# Mutating a nanobody against a plant Gag-pol polyprotein

The binder, a 115-residue nanobody, covered a mostly helical surface on a Gag-pol polyprotein from Mesangiospermae, of which the sequence below may be a single domain. All structures were modelled, and every effect on binding was computed rather than measured.

Target sequence: MEPQKEVVQAVKPPVLDDTNFPYRKTQIRAFIKALDEKAWKSVLTSWTPPTITNAADDTTAKLEIDWTVAEDKVSNQNAKALNAIFYGVDQERFKLISTCESAKDAWEILSTTYEGTIGVRLSKL

Starting nanobody: EVQLVESGGGLVQTGDSLRLSCAASGSDFSRRNYAWFRQAPGKQRELVARVFLNGVTDYADFAKVRFTISRDTAKQTVYLQMSSLRPEDTAVYYCAVFLDFEYYWGQGTQVTVSS

Computed backbone of the complex, before any changes:
């Protein structure tokens, strides 16, 4: 049994930086889909913690012990995607997204920081 | 659809403060990422500051100390508070919103800082 000297990193997601985001976007997407196809769908759709509405129409957070199997499943899918994104960015990018609870929100923020638009968009209004 | 209207620019003296406003129309104001950019004559447009949907802010190096970006969800307005202005801050300042993986721009407001 011979351990690979430099090779356990096959499961490591690619690290985003400012110059390679288009390529890293594709690579992170593929990594998340390989973990769980439904986890990638959490990047496409918003996730929020389940809530409950009381008799006074107040909406509050639903206790996790009371979550349904479906609510647990969706929460877990979001957590997988969010975690992959967190591991796929450097410290500077992580500071921007570390408070996100939604993988979609984290992805949107990262896209905002990397997408440059040349002056062409001035005329779209 | 989102429309952005900048205001608050003008002629000021070196050392003055100035607050720019960007009124944003449309839905989902609190769910959007906003930025201020600027363009001096003969130069490329450059980032000044961004405020993200989670409230986190990001600044260009020249702006970190003297400028503050903020937003007011009730007024659907993004602000740029500029202090200790210098002649090199003279530019057209543009508000921008990030939609569909692209920035969309307002018409801009001129800031001129005299000696």
């Amino acid at each position: 049994m011979e351990p690979q000297k430099e090779v356990v990193q096959a499961v490591k997601p690619p690290v985003l930086d400012d110059t390679n985001f288009p390529y890293r976007k594709t690579q992170i997407r593929a990594f998340i889909k390989a973990l769980d196809e439904k986890a990638w769908k959490s990047v496409l759709t918003s996730w929020t913690p389940p809530t409950i509405t009381n008799a006074a129409d107040d909406t509050t957070a639903k206790l996790e012990i009371d979550w349904t199997v479906a609510e647990d499943k969706v929460s877990n899918q979001n957590a997988k995607a969010l975690n992959a994104i967190f591991y796929g960015v450097d410290q500077e990018r992580f500071k921007l997204i570390s408070t996100c609870e939604s993988a979609k929100d984290a992805w949107e923020i990262l896209s905002t920081t990397y997408e440059g638009t040349i002056g062409v968009r001035l005329s779209k209004l | 659809e989102v429309q952005l209207v900048e205001s608050g620019g003008g002629l000021v003296q070196t050392g003055d403060s100035l607050r720019l406003s960007c009124a944003a129309s449309g839905s989902d104001f609190s769910r959007r990422n906003y930025a201020w950019f600027r363009q001096a004559p003969g130069k490329q447009r450059e980032l000044v500051a961004r405020v993200f949907l989670n409230g986190v802010t990001d600044y260009a190096d020249f702006a970190k100390v003297r400028f503050t970006i903020s937003r007011d969800t009730a007024k659907q307005t993004v602000y740029l508070q500029m202090s200790s202005l210098r002649p090199e801050d003279t530019a057209v300042y543009y508000c921008a919103v990030f939609l569909d993986f692209e920035y969309y721009w307002g018409q801009g407001t001129q800031v001129t800082v005299s000696s």

The covered surface centred on a helical stretch of the target around Ile109 and Thr112, with Leu96 and the loop residue Thr99 alongside. All three of the nanobody's complementarity-determining regions (CDRs) reached it. Numbering is sequential along each chain and follows no antibody scheme. Each round was compared with the baseline, the best design up to that point.

## 1. Position 33

The variant changing asparagine 33 to serine was predicted to be a compromised binder. In CDR1, Asn33 had rested against the target's Thr112 and hydrogen-bonded to it. The variant could not be placed reliably, perhaps because the shorter serine fell short of that partner.

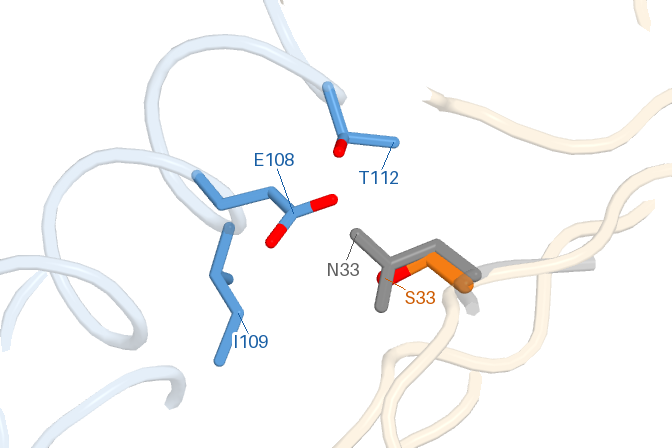
Asparagine 33 to serine near target Glu108, Ile109 and Thr112, with the old side chain gray, the new one orange and target residues blue. Throughout, dashed lines are the polar contacts of just the one model drawn; some don't hold up in repeat predictions, and the text doesn't count them.

## 2. Position 54

With asparagine 54 to tyrosine, the nanobody was expected to bind less readily. Asn54, in CDR2, had hydrogen-bonded to the target's Thr99 and Leu96 backbone while lying against Ile109. No dependable complex emerged, and a large ring was probably a poor substitute for the compact amide.

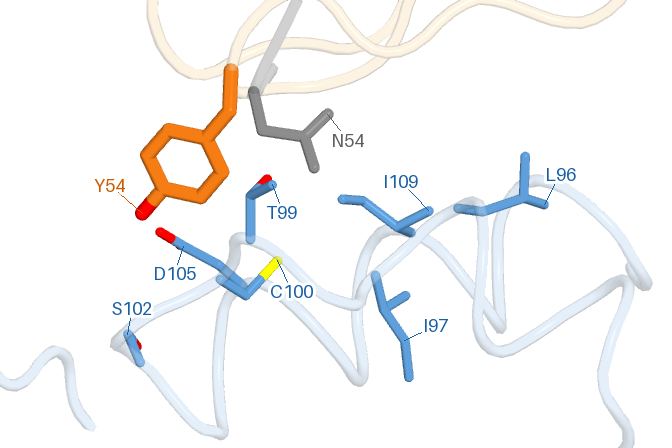
Asparagine 54 to tyrosine, laid onto the earlier pose, near target Leu96, Thr99 and Ile109.

## 3. Position 50

Mutating arginine 50 to phenylalanine gave a tighter predicted binder, which became the baseline. In CDR2, Arg50 had hydrogen-bonded to the backbone of target Thr112 and Thr113. The ring gave up those bonds but lay across Thr112, Thr113, Gly116 and Thr117. Threonine methyl groups and a glycine offer a shallow surface that plausibly suited a flat, uncharged side chain.

The pose also shifted. The binder's Phe37 met target Val120 and its Asp58 met Leu96, while its Tyr103 stopped pressing on Thr112 but kept a hydrogen bond to that residue's backbone.

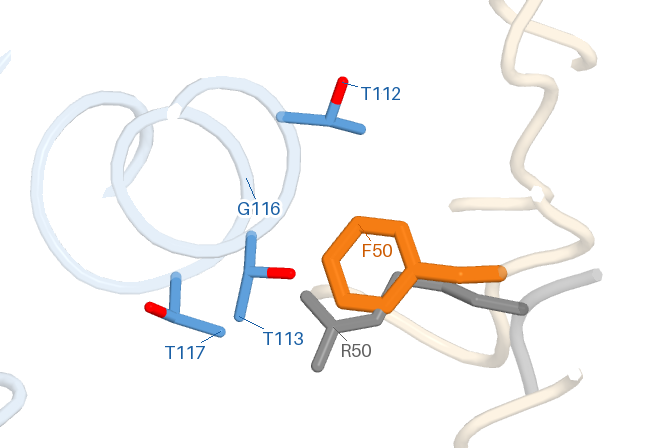
Arginine 50 to phenylalanine beside target Thr112, Thr113, Gly116 and Thr117.

## 4. Positions 52, 53 and 103

Predicted affinity after phenylalanine 52 to tyrosine, leucine 53 to asparagine and tyrosine 103 to tryptophan was greatly reduced. In CDR2, Phe52 had covered target Leu96, Ile109 and Thr112, and Leu53 had touched Asp105 and Ile109. Tyr103, in CDR3, had lain on Glu115 and Gly116. The variant's placement was uncertain. Added polarity or bulk could have been responsible, but no single mutation could be blamed.

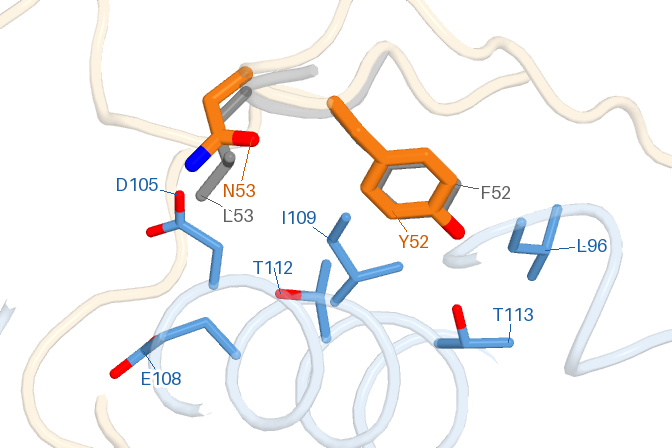
Phenylalanine 52 to tyrosine and leucine 53 to asparagine, laid onto the earlier pose, near target Leu96, Asp105, Ile109 and Thr112.

## 5. Position 103

Tyrosine 103 to asparagine was computed to be strongly destabilizing for binding. The tyrosine had bonded to the target's Thr112 backbone and covered Glu115 and Gly116. Asparagine can form hydrogen bonds but lacks that reach and broad face, which may explain why no credible pose was found.

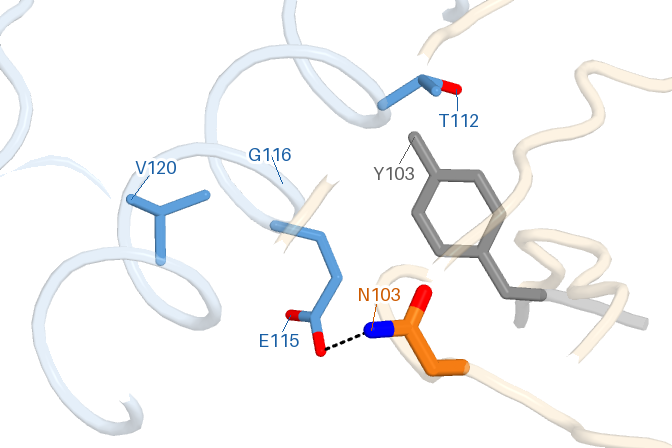
Tyrosine 103 to asparagine near target Thr112, Glu115 and Gly116.

## 6. Position 103

The tyrosine 103 to methionine variant was modelled as a severely compromised binder. Its position on the target was unresolved. Although long and nonpolar, a flexible methionine probably could not cover target Glu115 and Gly116 as the rigid ring had.

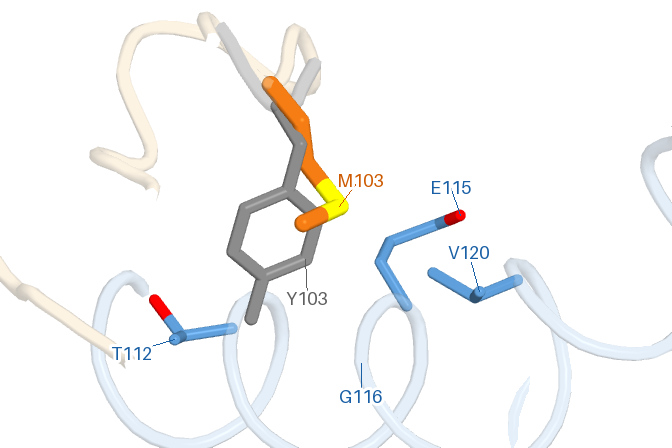
Tyrosine 103 to methionine, laid onto the earlier pose, near target Thr112, Glu115 and Gly116.

## 7. Position 103

With tyrosine 103 to leucine, the nanobody was predicted to bind far less readily. Again there was no trustworthy model of the complex. Hydrophobicity alone seemed insufficient over target Gly116, where the absence of a side chain lets a flat ring approach the helix closely.

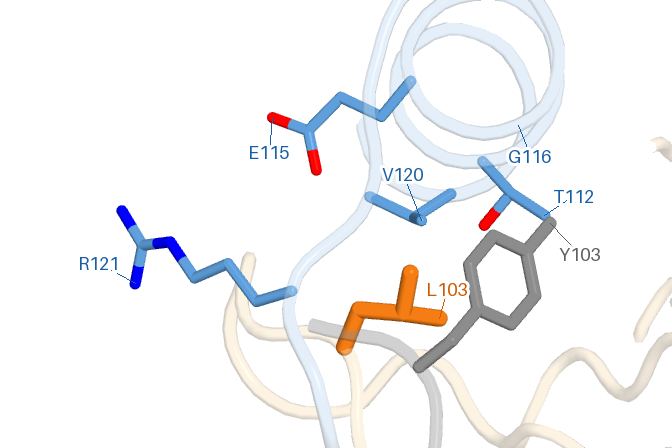
Tyrosine 103 to leucine near target Thr112, Glu115, Gly116 and Val120.

## 8. Position 58

Mutating aspartate 58 to methionine gave a looser predicted binder. This CDR2 position kept its contact with target Leu96 and added Thr113, while the binder's Trp105 reached target Leu125. The added contacts did not explain the decline.

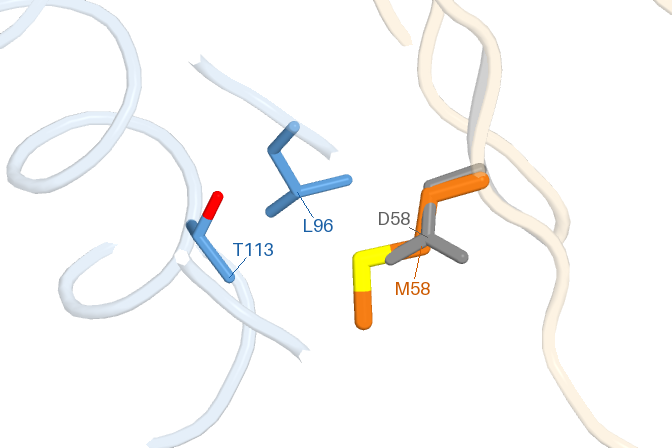
Aspartate 58 to methionine beside target Leu96 and Thr113.

## 9. Position 54

Computed affinity after asparagine 54 to serine fell sharply. The variant had no well-defined pose. Serine is polar, but it was probably too short to bridge the target's Leu96 backbone and Thr99 as the amide had.

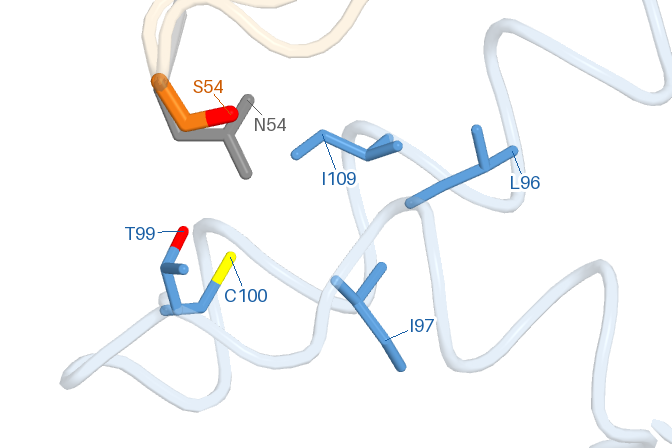
Asparagine 54 to serine, laid onto the earlier pose, near target Leu96, Thr99 and Ile109.

## 10. Position 53

Leucine 53 to phenylalanine was predicted to destabilize binding severely. Leu53 had fitted against target Asp105 and Ile109, and the variant could not be positioned with confidence. The larger, rigid ring may have crowded this part of the helix.

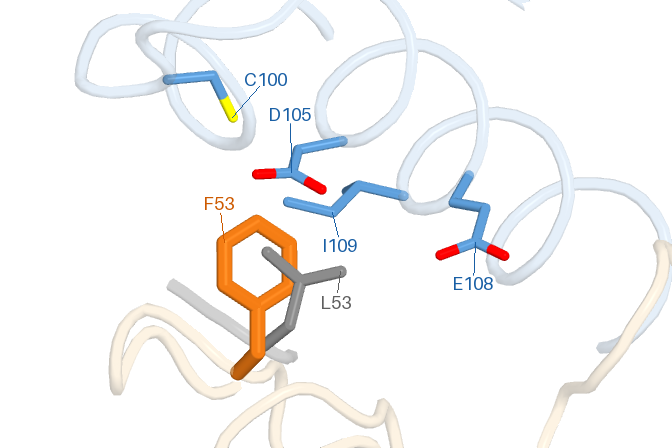
Leucine 53 to phenylalanine near target Asp105, Glu108 and Ile109.

## 11. Position 54

The asparagine 54 to leucine variant was expected to be a much poorer binder. Leucine resembles asparagine in size but cannot offer side-chain hydrogen bonds to target Leu96 or Thr99, and no reliable pose resulted. Taken with tyrosine and serine, this suggested that the site needed both the amide's dimensions and its polarity.

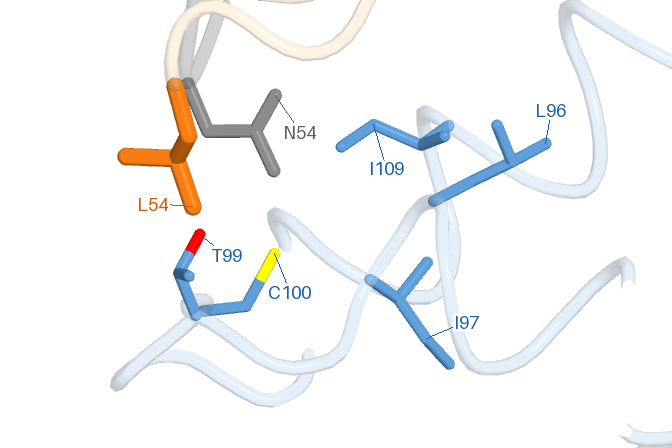
Asparagine 54 to leucine, laid onto the earlier pose, near target Leu96, Thr99 and Ile109.

## 12. Positions 53, 56 and 98

With leucine 53 to phenylalanine, valine 56 to leucine and phenylalanine 98 to methionine, modelled binding was far weaker. Val56 had touched target Leu96, and Phe98, in CDR3, had covered Ser111, Thr112 and Glu115. The complex was again poorly defined. Because the mutation at 53 had been highly unfavorable alone, little could be inferred about the other two.

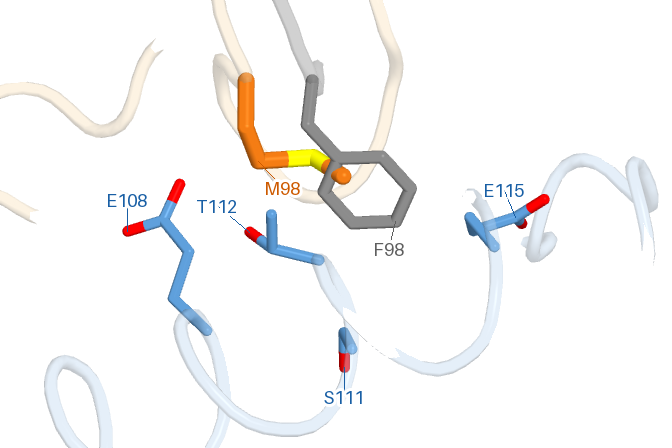
Phenylalanine 98 to methionine near target Glu108, Ser111, Thr112 and Glu115.

## 13. Position 101

Mutating phenylalanine 101 to histidine produced a tighter predicted binder, which was carried forward. In CDR3, Phe101 had leaned on target Ser111, whereas histidine only grazed Glu115. No new bond accounted for the gain, though a more polar side chain may have been better suited to this polar part of the target.

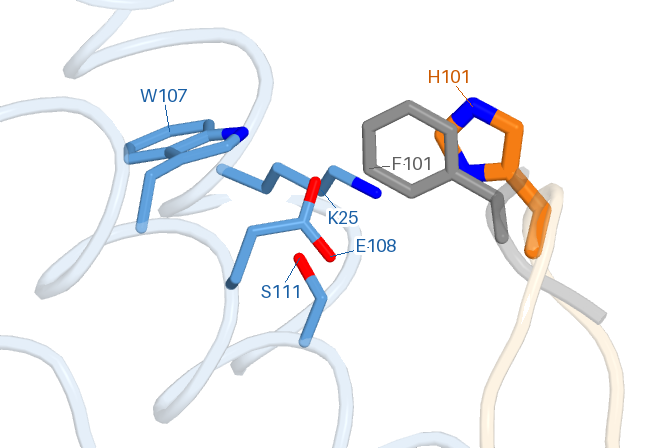
Phenylalanine 101 to histidine near target Lys25, Trp107, Glu108 and Ser111.

## 14. Positions 57, 101 and 103

Predicted affinity after threonine 57 to serine, histidine 101 to glutamine and tyrosine 103 to phenylalanine improved, and all three entered the baseline. Position 57, in CDR2, made no steady target contact before or after. Gln101, whose amide can both donate and accept, hydrogen-bonded to target Lys25, Glu108 and Ser111. Phe103 lost the tyrosine's backbone hydrogen bond but lay against Thr112, Glu115 and Gly116, suggesting that the hydroxyl was dispensable if the ring remained.

Elsewhere, the binder's Leu53 and Phe98 met target Glu108, and its Phe50 settled back onto Gly116. The gain could not be assigned to any one mutation.

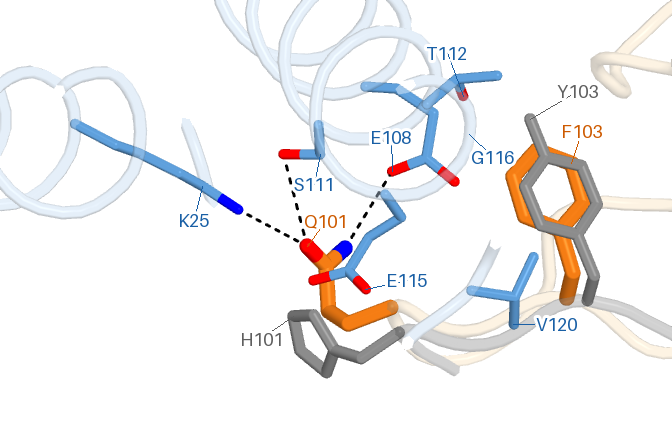
Histidine 101 to glutamine and tyrosine 103 to phenylalanine near target Lys25, Glu108, Ser111, Thr112, Glu115 and Gly116.

## 15. Position 98

Phenylalanine 98 to leucine was computed to be highly destabilizing for binding. The ring had spanned target Glu108, Ser111, Thr112 and Glu115, along successive helical turns. The smaller leucine probably could not cover that span, and the variant yielded no convincing pose.

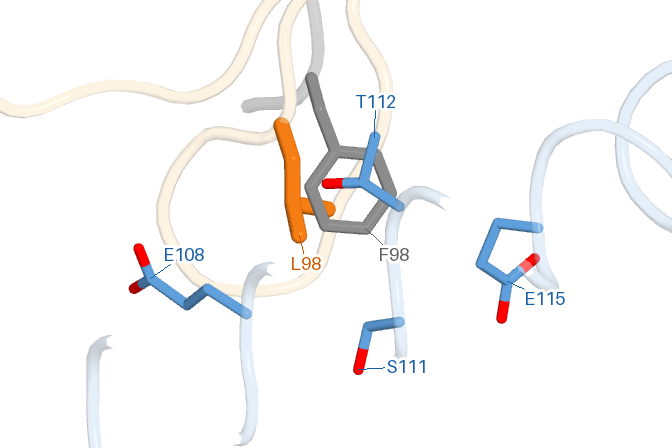
Phenylalanine 98 to leucine near target Glu108, Ser111, Thr112 and Glu115.

## 16. Position 103

The phenylalanine 103 to leucine variant was predicted to be a weaker binder. Unlike in round 7, a pose was retained, but leucine touched only target Glu115, leaving Thr112 and Gly116. The binder's Leu53 also lost Glu108 and Ile109, and its Gln101 lost the hydrogen bond to Ser111. The ring may therefore have helped to seat the wider interface.

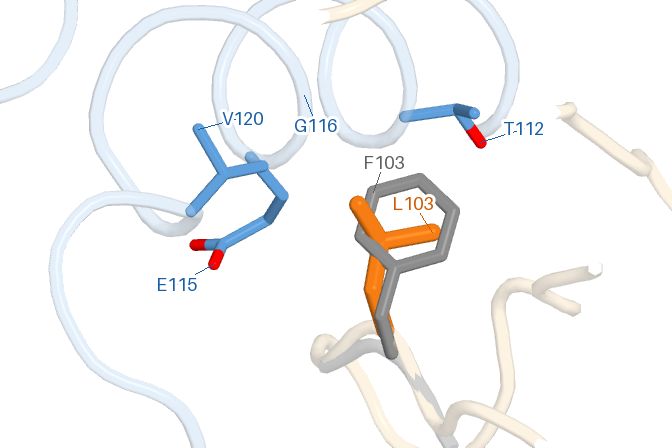
Phenylalanine 103 to leucine near target Thr112, Glu115, Gly116 and Val120.

## 17. Position 58

With aspartate 58 to arginine, the nanobody was expected to bind much less readily. Asp58 had rested on target Leu96, and the variant could not be placed with any certainty. Both methionine and arginine lengthened this side chain and removed its negative charge, so either property may have mattered.

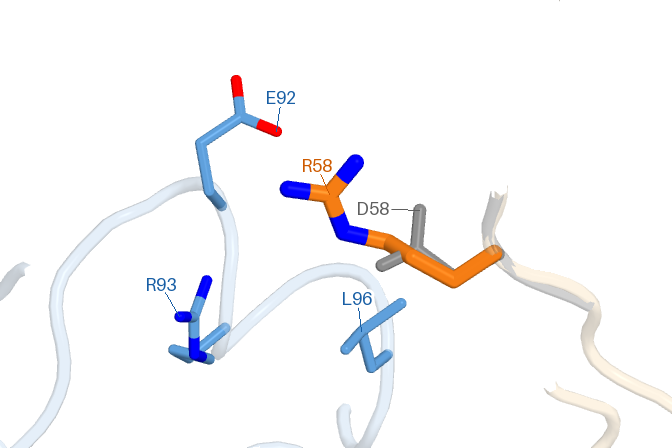
Aspartate 58 to arginine, laid onto the earlier pose, near target Glu92, Arg93 and Leu96.

## The final design

The best design was that of round 14. Relative to the start, it carried arginine 50 to phenylalanine, threonine 57 to serine, phenylalanine 101 to glutamine and tyrosine 103 to phenylalanine. Its predicted binding was far better, although its interface was modelled with only moderate confidence.

Final nanobody: EVQLVESGGGLVQTGDSLRLSCAASGSDFSRRNYAWFRQAPGKQRELVAFVFLNGVSDYADFAKVRFTISRDTAKQTVYLQMSSLRPEDTAVYYCAVFLDQEFYWGQGTQVTVSS

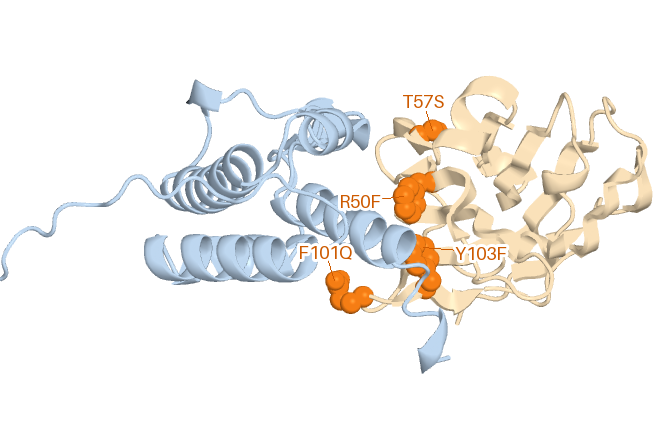
The whole final complex, with the target pale blue, the binder pale orange and side chains that differ from the start as orange spheres.

## What the predictions favored

The predictions favored aromatic rings at binder positions 50, 98 and 103, lying along the target helix from Glu108 to Thr117. Beside them, a polar residue was preferred at 101, where glutamine reached target Lys25, Glu108 and Ser111. Asparagine was favored at binder position 33, facing target Thr112, and at 54, bridging the Leu96 backbone and Thr99.

The binder's Phe52, Leu53 and Val56 covered the hydrophobic patch formed by target Leu96 and Ile109, though only position 53 was tested alone. Its Arg31 formed a salt bridge with target Asp105 but was never mutated.

The predictions argued against nonaromatic side chains at binder positions 98 and 103, a shorter one at 33, a bulkier one at 53, replacing the amide at 54, and exchanging the short aspartate at 58 for a long residue.